Reshaping a minibinder against a LysR-type protein

The starting design is a 66-residue minibinder whose two helices and connecting loop lie against a largely hydrophobic surface of its target, an HTH lysR-type domain-containing protein from the Klebsiella/Raoultella group. All structures and outcomes here come from comparing computer predictions, not from measurement.

Target: MRIDDIDALLATVQFSSLNQAAEYLGITQSAITRRLQRLEQELNVTLLERQTRPLTLTAAGHRVYEQCLSIKRETKKLYSLLDPEGEPRGALRLGVPQSLSEIALPAALSALSQQFPGLSPQITCGWSGQLQRRLENGELDGMLAMGPAQQSFAEGYSGRLLCPRRWCRSSAGV

Starting design: NFPDETDRYAQRFVDLMMYAVEILMADYVEEHGPEGGLSDIPPPSPERVDEIADELIRRMEELDAQ

Folding the sequences together gives this model.
Amino acid sequence: MRIDDIDALLATVQFSSLNQAAEYLGITQSAITRRLQRLEQELNVTLLERQTRPLTLTAAGHRVYEQCLSIKRETKKLYSLLDPEGEPRGALRLGVPQSLSEIALPAALSALSQQFPGLSPQITCGWSGQLQRRLENGELDGMLAMGPAQQSFAEGYSGRLLCPRRWCRSSAGV
Amino acid sequence: NFPDETDRYAQRFVDLMMYAVEILMADYVEEHGPEGGLSDIPPPSPERVDEIADELIRRMEELDAQ
């Protein structure tokens, strides 16, 4: 199994188009098709519903895609082993509550990009339960949640109260 | 393993979002009074976004120096 084949699957899902994924990877459409077919042959499964538009994953394809994300993350860790203090590079997958994405996200992304110009943030907006499931499945590197206490987060993750939905409803000064 | 490199950058993003929300809440309270919630805050203008981003960078640099 080649990393190039994993990259082909990941790009195809990202763009829902073989042509756009091939352009992103700098290869021909025939080359990305061969990489995907090689991956399917090695796993002995069909990963893509090629009859749908846009392209979608099969049920097996969803599971394989999730595992490929984890593999790619571990590969990035391997490449950074010898230079852990180097400038950060690569994708950073982040979940953001829908309510915050319009107000705070532009400034936060601008500041993050200026501090770490080689970092590529990939933002998923959604509700706390959906985002938490993605974080636990290894699909996100971090997330924001709106909620009461740190104990509402899954095991192995930490969090803190960002702000209540209504900061001025309580006269108790919380 | 070196598990905290990605976590460190994810935490940095969370911190930046928190500070941005705090700034935007302060702007809203100053303009409209202390009553409200996140859904009441309008999206900032592009100029305000730039100002907030600069403030976020300054705050993070000060925290890193400690």
């Amino acid at each position: 199994m080649r990393i190039d084949d994993i990259d082909a699957l990941l790009a195809t899902v990202q763009f829902s188009s073989l042509n756009q994924a091939a352009e992103y990877l700098g290869i021909t459409q025939s080359a990305i098709t061969r990489r995907l077919q090689r991956l399917e042959q090695e796993l002995n499964v069909t990963l893509l519903e090629r009859q749908t538009r846009p392209l979608t994953l099969t049920a097996a394809g969803h599971r394989v895609y999730e595992q490929c994300l984890s593999i790619k993350r571990e590969t990035k860790k391997l490449y950074s082993l010898l230079d852990p203090e180097g400038e950060p590079r690569g994708a950073l997958r982040l979940g953001v509550p829908q309510s915050l994405s319009e107000i705070a996200l532009p400034a936060a992304l601008s500041a993050l990009s200026q501090q770490f110009p080689g970092l590529s943030p990939q933002i998923t907006c959604g509700w706390s339960g959906q985002l938490q499931r993605r974080l636990e499945n290894g699909e996100l590197d971090g997330m924001l949640a709106m909620g009461p206490a740190q104990q509402s987060f899954a095991e192995g993750y930490s969090g803190r109260l960002l702000c209540p939905r209504r900061w001025c409803r309580s006269s108790a000064g919380v | 393993n070196f598990p905290d490199e990605t976590d460190r950058y994810a935490q940095r993003f969370v911190d930046l979002m928190m500070y941005a929300v705090e700034i935007l809440m302060a702007d809203y309270v100053e303009e409209h009074g202390p009553e409200g919630g996140l859904s009441d805050i309008p999206p900032p203008s592009p100029e305000r976004v730039d100002e907030i981003a600069d403030e976020l960078i300054r705050r993070m640099e000060e925290l890193d120096a400690q």

On the binder's first helix, Phe13, Leu16 and Met17 meet a patch around target Leu105, Ala108 and Leu112. The loop's Leu38 rests on target Leu100 and Met146, and the second helix covers target Ala107 and Ala111. Below, residues are the binder's unless marked as the target's.

Trial 1 puts tyrosine in place of Met18, methionine in place of Leu38 and Val49, and aspartate in place of Ala53, and is computed to be strongly unfavorable. No reliable pose emerges. All the replaced residues made nonpolar contacts, and a charge beside target Ala107 is one possible cost.

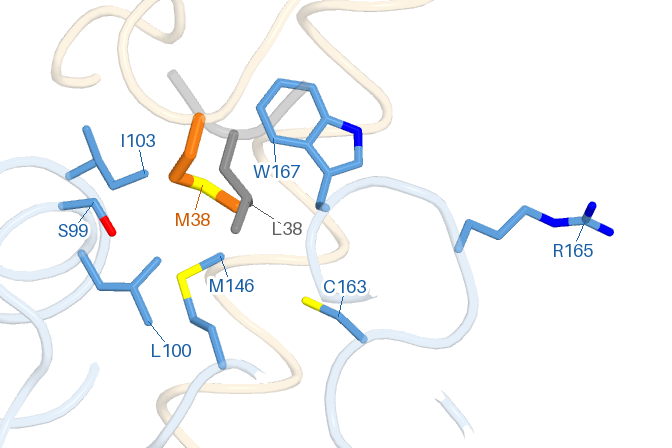
Methionine in place of Leu38 near target Leu100 and Met146, with the old side chain gray, the new orange and target residues blue. Throughout, dashed lines are the polar contacts of just the one model drawn; the text follows the consensus of the predictions, so the two can differ.

Trial 2, with serine in place of Asp4, proline in place of Thr6, threonine in place of Val21 and isoleucine in place of Leu38, is computed to be favorable and becomes the running best. Ile38 gives up target Cys163 and a backbone hydrogen bond to target Arg165, but reaches target Ser99. The other sites change little, and no swap can be credited alone.

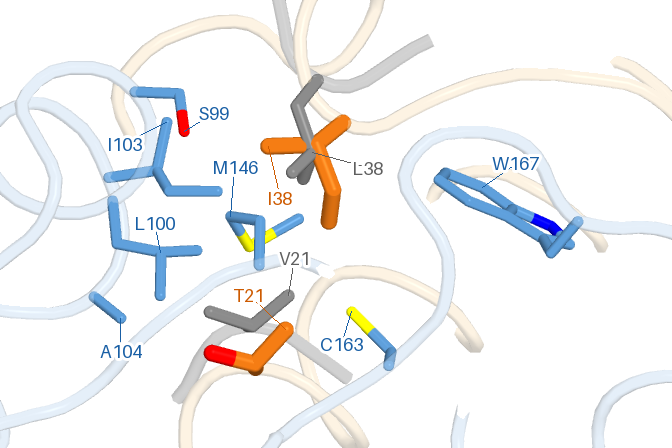
Isoleucine in place of Leu38 and threonine in place of Val21, near target Ser99 and Leu100.

Trial 3 brings glutamine in place of Arg12 and Glu61, leucine in place of Val14 and glycine in place of Ala53. The set is computed to be very unfavorable. Position 12 loses its hydrogen bond to target Gln115, and glycine may loosen the second helix.

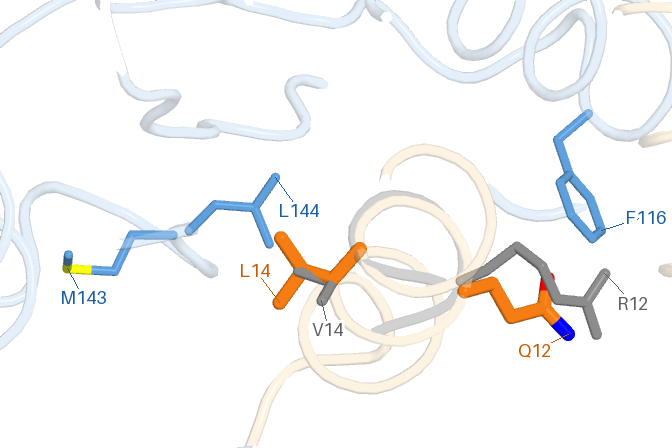
Leucine in place of Val14 and glutamine in place of Arg12, near target Phe116 and Leu144, with the old binder overlaid.

In trial 4, tryptophan in place of Met17, glutamine in place of Met18, lysine in place of Glu35 and valine in place of Ile52 are computed to be strongly unfavorable. Trp17 trades target Ala108 for target Val96, and the binder shifts. A rigid ring may fit here less well than flexible methionine.

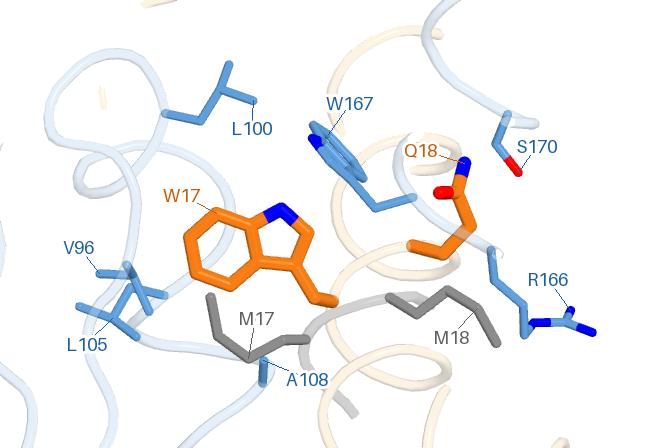
Tryptophan in place of Met17 and glutamine in place of Met18, near target Val96 and Ser170.

Trial 5 tests lysine in place of Ala20, which is computed to be highly unfavorable. Alanine sat against target Ala104, and the variant cannot be placed with confidence. This close, nonpolar spot probably cannot house a long, charged side chain.

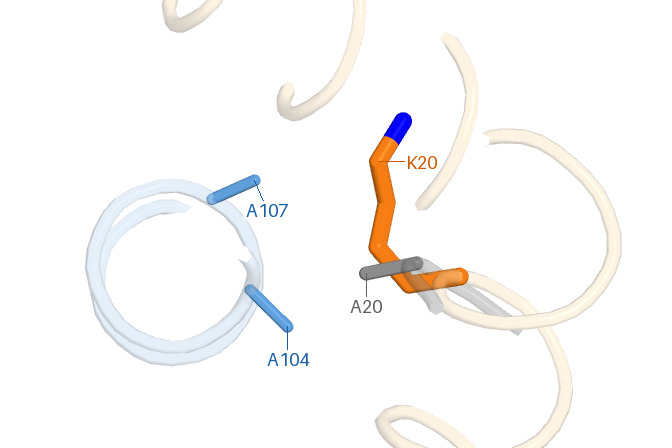
Lysine in place of Ala20, laid onto the earlier pose beside target Ala104 and Ala107.

Trial 6 combines tyrosine in place of Phe2, leucine in place of Pro6, tryptophan in place of Phe13 and glycine in place of Leu24, and is computed to be unfavorable. Trp13 reaches further, to target Leu109 and Ile123, but the binder moves and position 24 lets go of target Ile103 and Ala104. Added contacts at one site need not improve the whole.

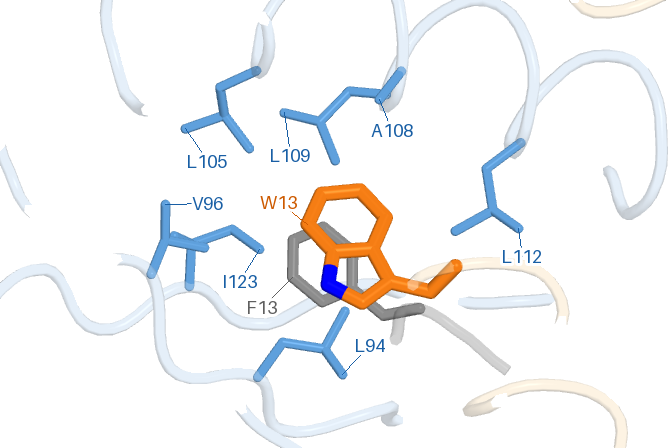
Tryptophan in place of Phe13, among target Leu94, Leu109 and Ile123.

Valine in place of Ile41, threonine in place of Pro43, tyrosine in place of Ala53 and leucine in place of Ile57 make up trial 7, computed to be unfavorable. Val41 loses target Trp167, while Tyr53 takes over target Gln114 from position 57. Its bulk may contribute to the accompanying shift in pose.

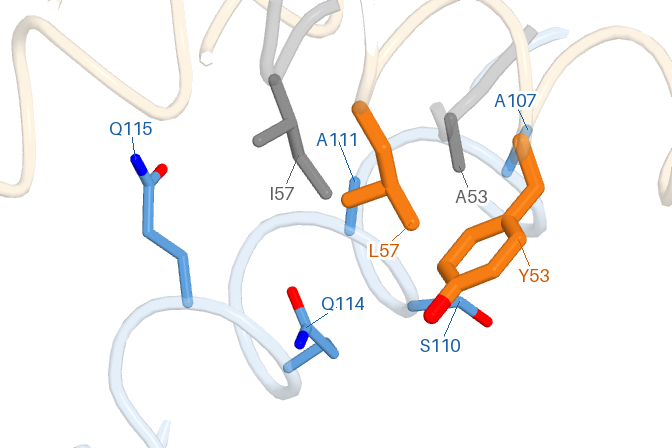
Tyrosine in place of Ala53 and leucine in place of Ile57, near target Ala111 and Gln114.

Trial 8 puts leucine in place of Asp7, arginine in place of Phe13, serine in place of Met17 and tryptophan in place of Gly37. The effect is computed to be strongly unfavorable. No dependable pose remains, plausibly because polar groups replace the hydrophobic pair covering target Leu105.

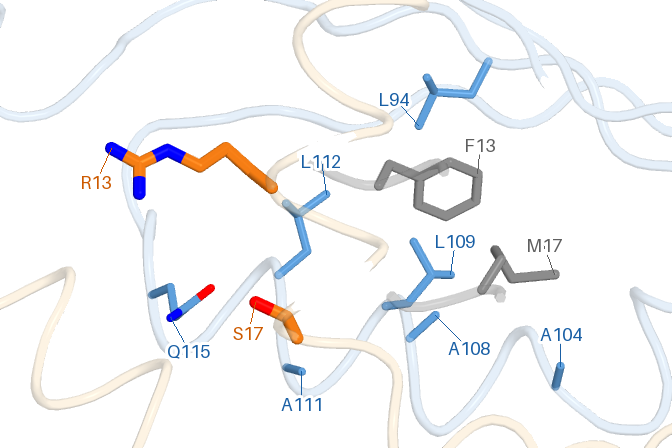
Arginine in place of Phe13 and serine in place of Met17, laid onto the earlier pose near target Ala108 and Leu112.

Trial 9, with arginine in place of Gln11, methionine in place of Phe13, glutamine in place of Met25 and leucine in place of Ile38, is computed to be unfavorable. Arg11 brings a like charge near target Arg160, whose salt bridge to binder Asp15 disappears. Met13 misses target Leu94 and Val96, and positions 25 and 38 lose steady contact.

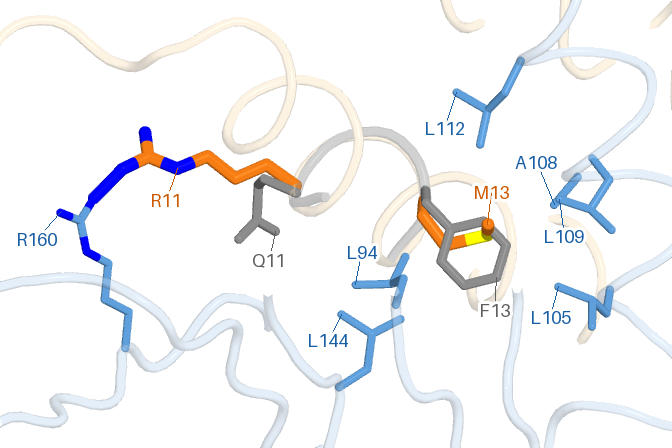
Methionine in place of Phe13 and arginine in place of Gln11, near target Leu112 and Arg160, with the old binder overlaid.

In trial 10, glutamate in place of Asp7, isoleucine in place of Phe13, alanine in place of Val49 and valine in place of Leu56 are computed to be very unfavorable. The pose is uncertain, but the smaller side chains may leave gaps around target Leu94 and Ala107.

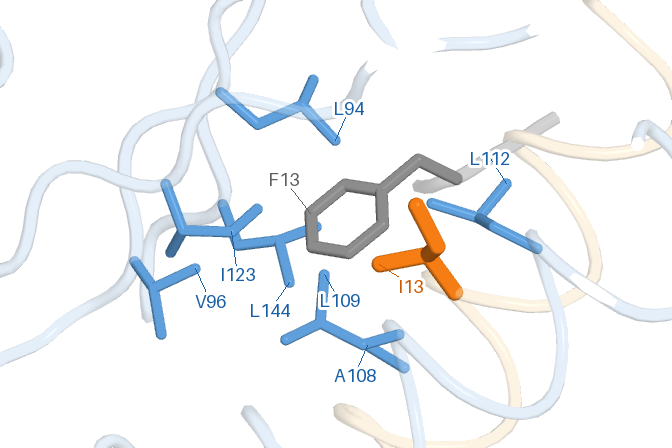
Isoleucine in place of Phe13, near target Leu94, Val96 and Leu112.

Trial 11, tryptophan in place of Tyr19, is computed to be favorable and is carried forward. Neither ring at this first-helix position touches the target steadily. Elsewhere Met60 gains target Ala111 while Arg12 loses its hydrogen bond, so the contacts do not explain the gain.

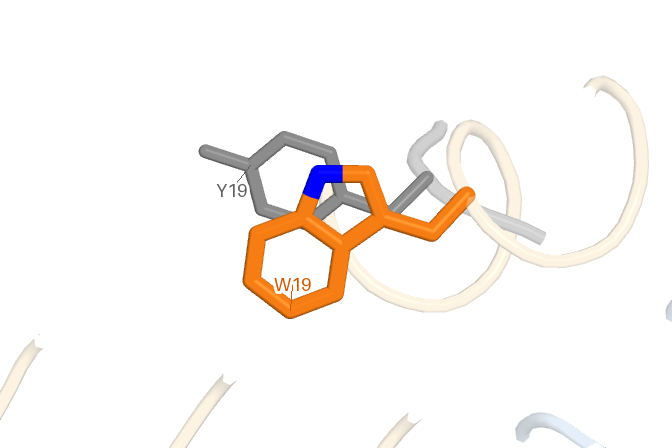
Tryptophan in place of Tyr19, with no target residue close enough to draw.

Trial 12 brings proline in place of Phe2, methionine in place of Leu16, alanine in place of Glu31 and asparagine in place of Leu56. Computed to be favorable, it becomes the running best. In a shifted pose, Met16 keeps leucine's partners and adds target Gln115, while Asn56 only grazes the target alanines that Leu56 covered. Methionine's reach may help, though it is not tested alone.

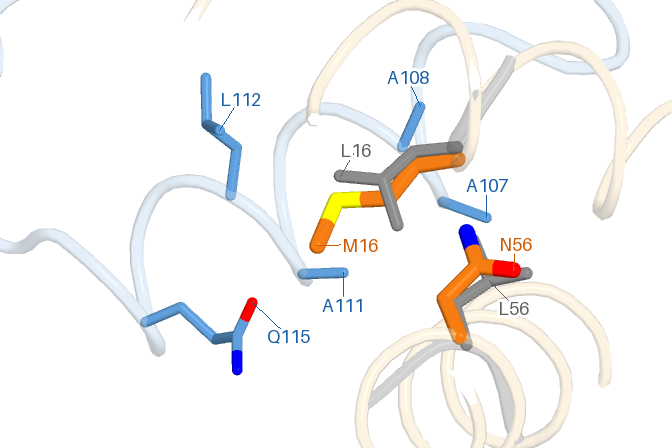
Methionine in place of Leu16 and asparagine in place of Leu56, near target Ala111 and Gln115, with the old binder overlaid.

Trial 13 puts tryptophan in place of Gln11, phenylalanine in place of Ala20, isoleucine in place of Val49 and asparagine in place of Glu61, and is computed to be highly unfavorable. The binder finds no clear position. As with lysine earlier, a large residue at position 20 may crowd target Ala104.

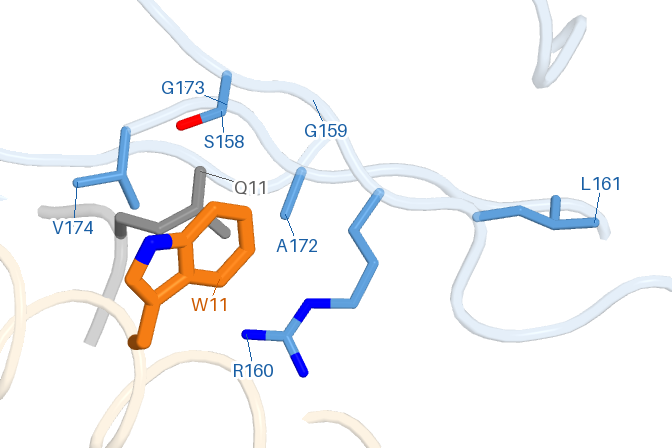
Tryptophan in place of Gln11, near target Arg160 and Leu161.

Arginine in place of Glu5, lysine in place of Arg12 and Met17, and aspartate in place of Pro42 form trial 14, computed to be strongly unfavorable. No trustworthy pose results. Met17 lay among target Leu100, Leu105 and Leu144, where burying a charge would probably be costly.

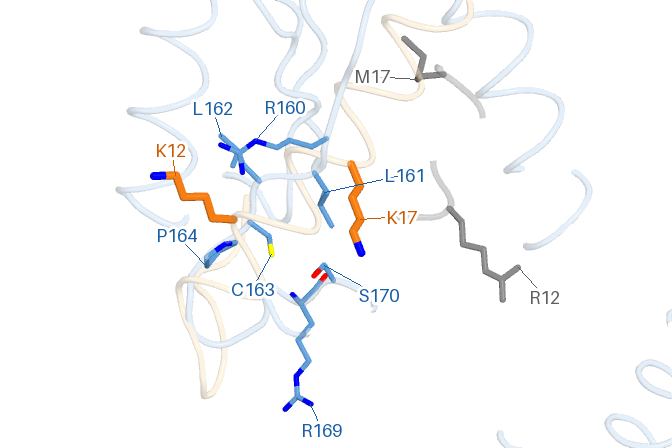
Lysine in place of Met17 and Arg12, laid onto the earlier pose, with target Arg160, Leu161 and Leu162.

In trial 15, leucine in place of Pro6 is computed to be unfavorable. Proline brushed target Leu92, whereas leucine brushes target Asp141; the binder moves and Val14 loses target Arg160. Proline may help set the start of the first helix.

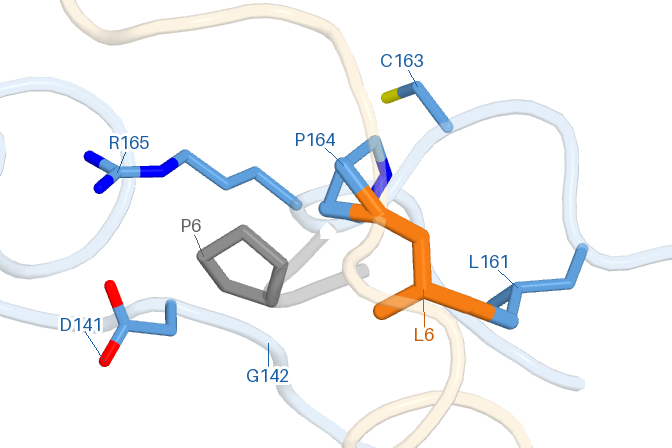
Leucine in place of Pro6, near target Asp141, with the old binder overlaid.

Trial 16, threonine in place of Glu62, is computed to be about neutral and is not kept. This second-helix position exchanges glancing contact with target Tyr65 and Leu69 for an equally faint one with target Gln14.

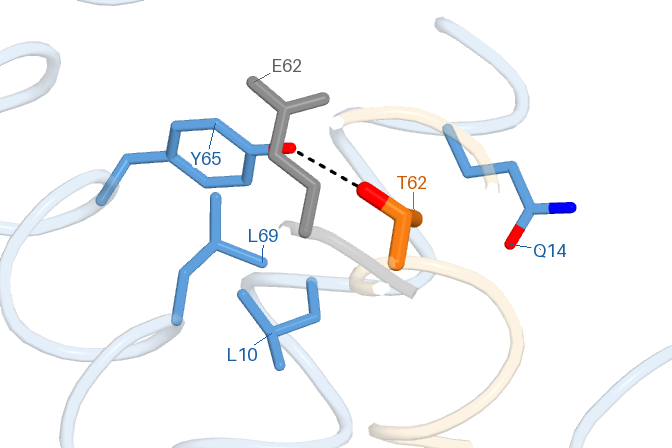
Threonine in place of Glu62, near target Gln14, Tyr65 and Leu69.

The overall best design carries the swaps of trials 2, 11 and 12, and is computed to be far more favorable than the start.

Final design: NPPSEPDRYAQRFVDMMMWATEILMADYVEAHGPEGGISDIPPPSPERVDEIADENIRRMEELDAQ

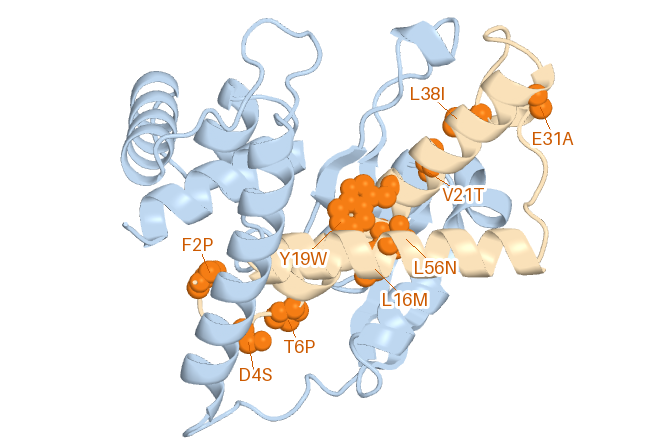
The final complex, with the target pale blue, the binder pale orange and side chains changed from the start as orange spheres.

The predictions favor a binder whose first helix carries the interface with a well-fitted hydrophobic face: phenylalanine at position 13 against target Leu94, Val96 and Leu112, flexible methionines at 16 and 17 around target Ala108, and alanine at 20 opposite target Ala104. Proline is preferred to leucine at 6, and tryptophan to tyrosine at 19. Nonpolar Ile38 and Ile41 in the loop cover target Leu100 and Ile103, while Val49, Ile52, Ala53 and Ile57 line the target helix bearing Ala107 and Ala111.

The clearest thing to avoid is a long, charged residue at 20. Less certainly, because those swaps came in groups, the predictions also disfavor charge or altered shape at 13 and 17, stripping the hydrophobic side chains from 24 and 25, replacing Ala53, and placing positive charge beside target Arg160.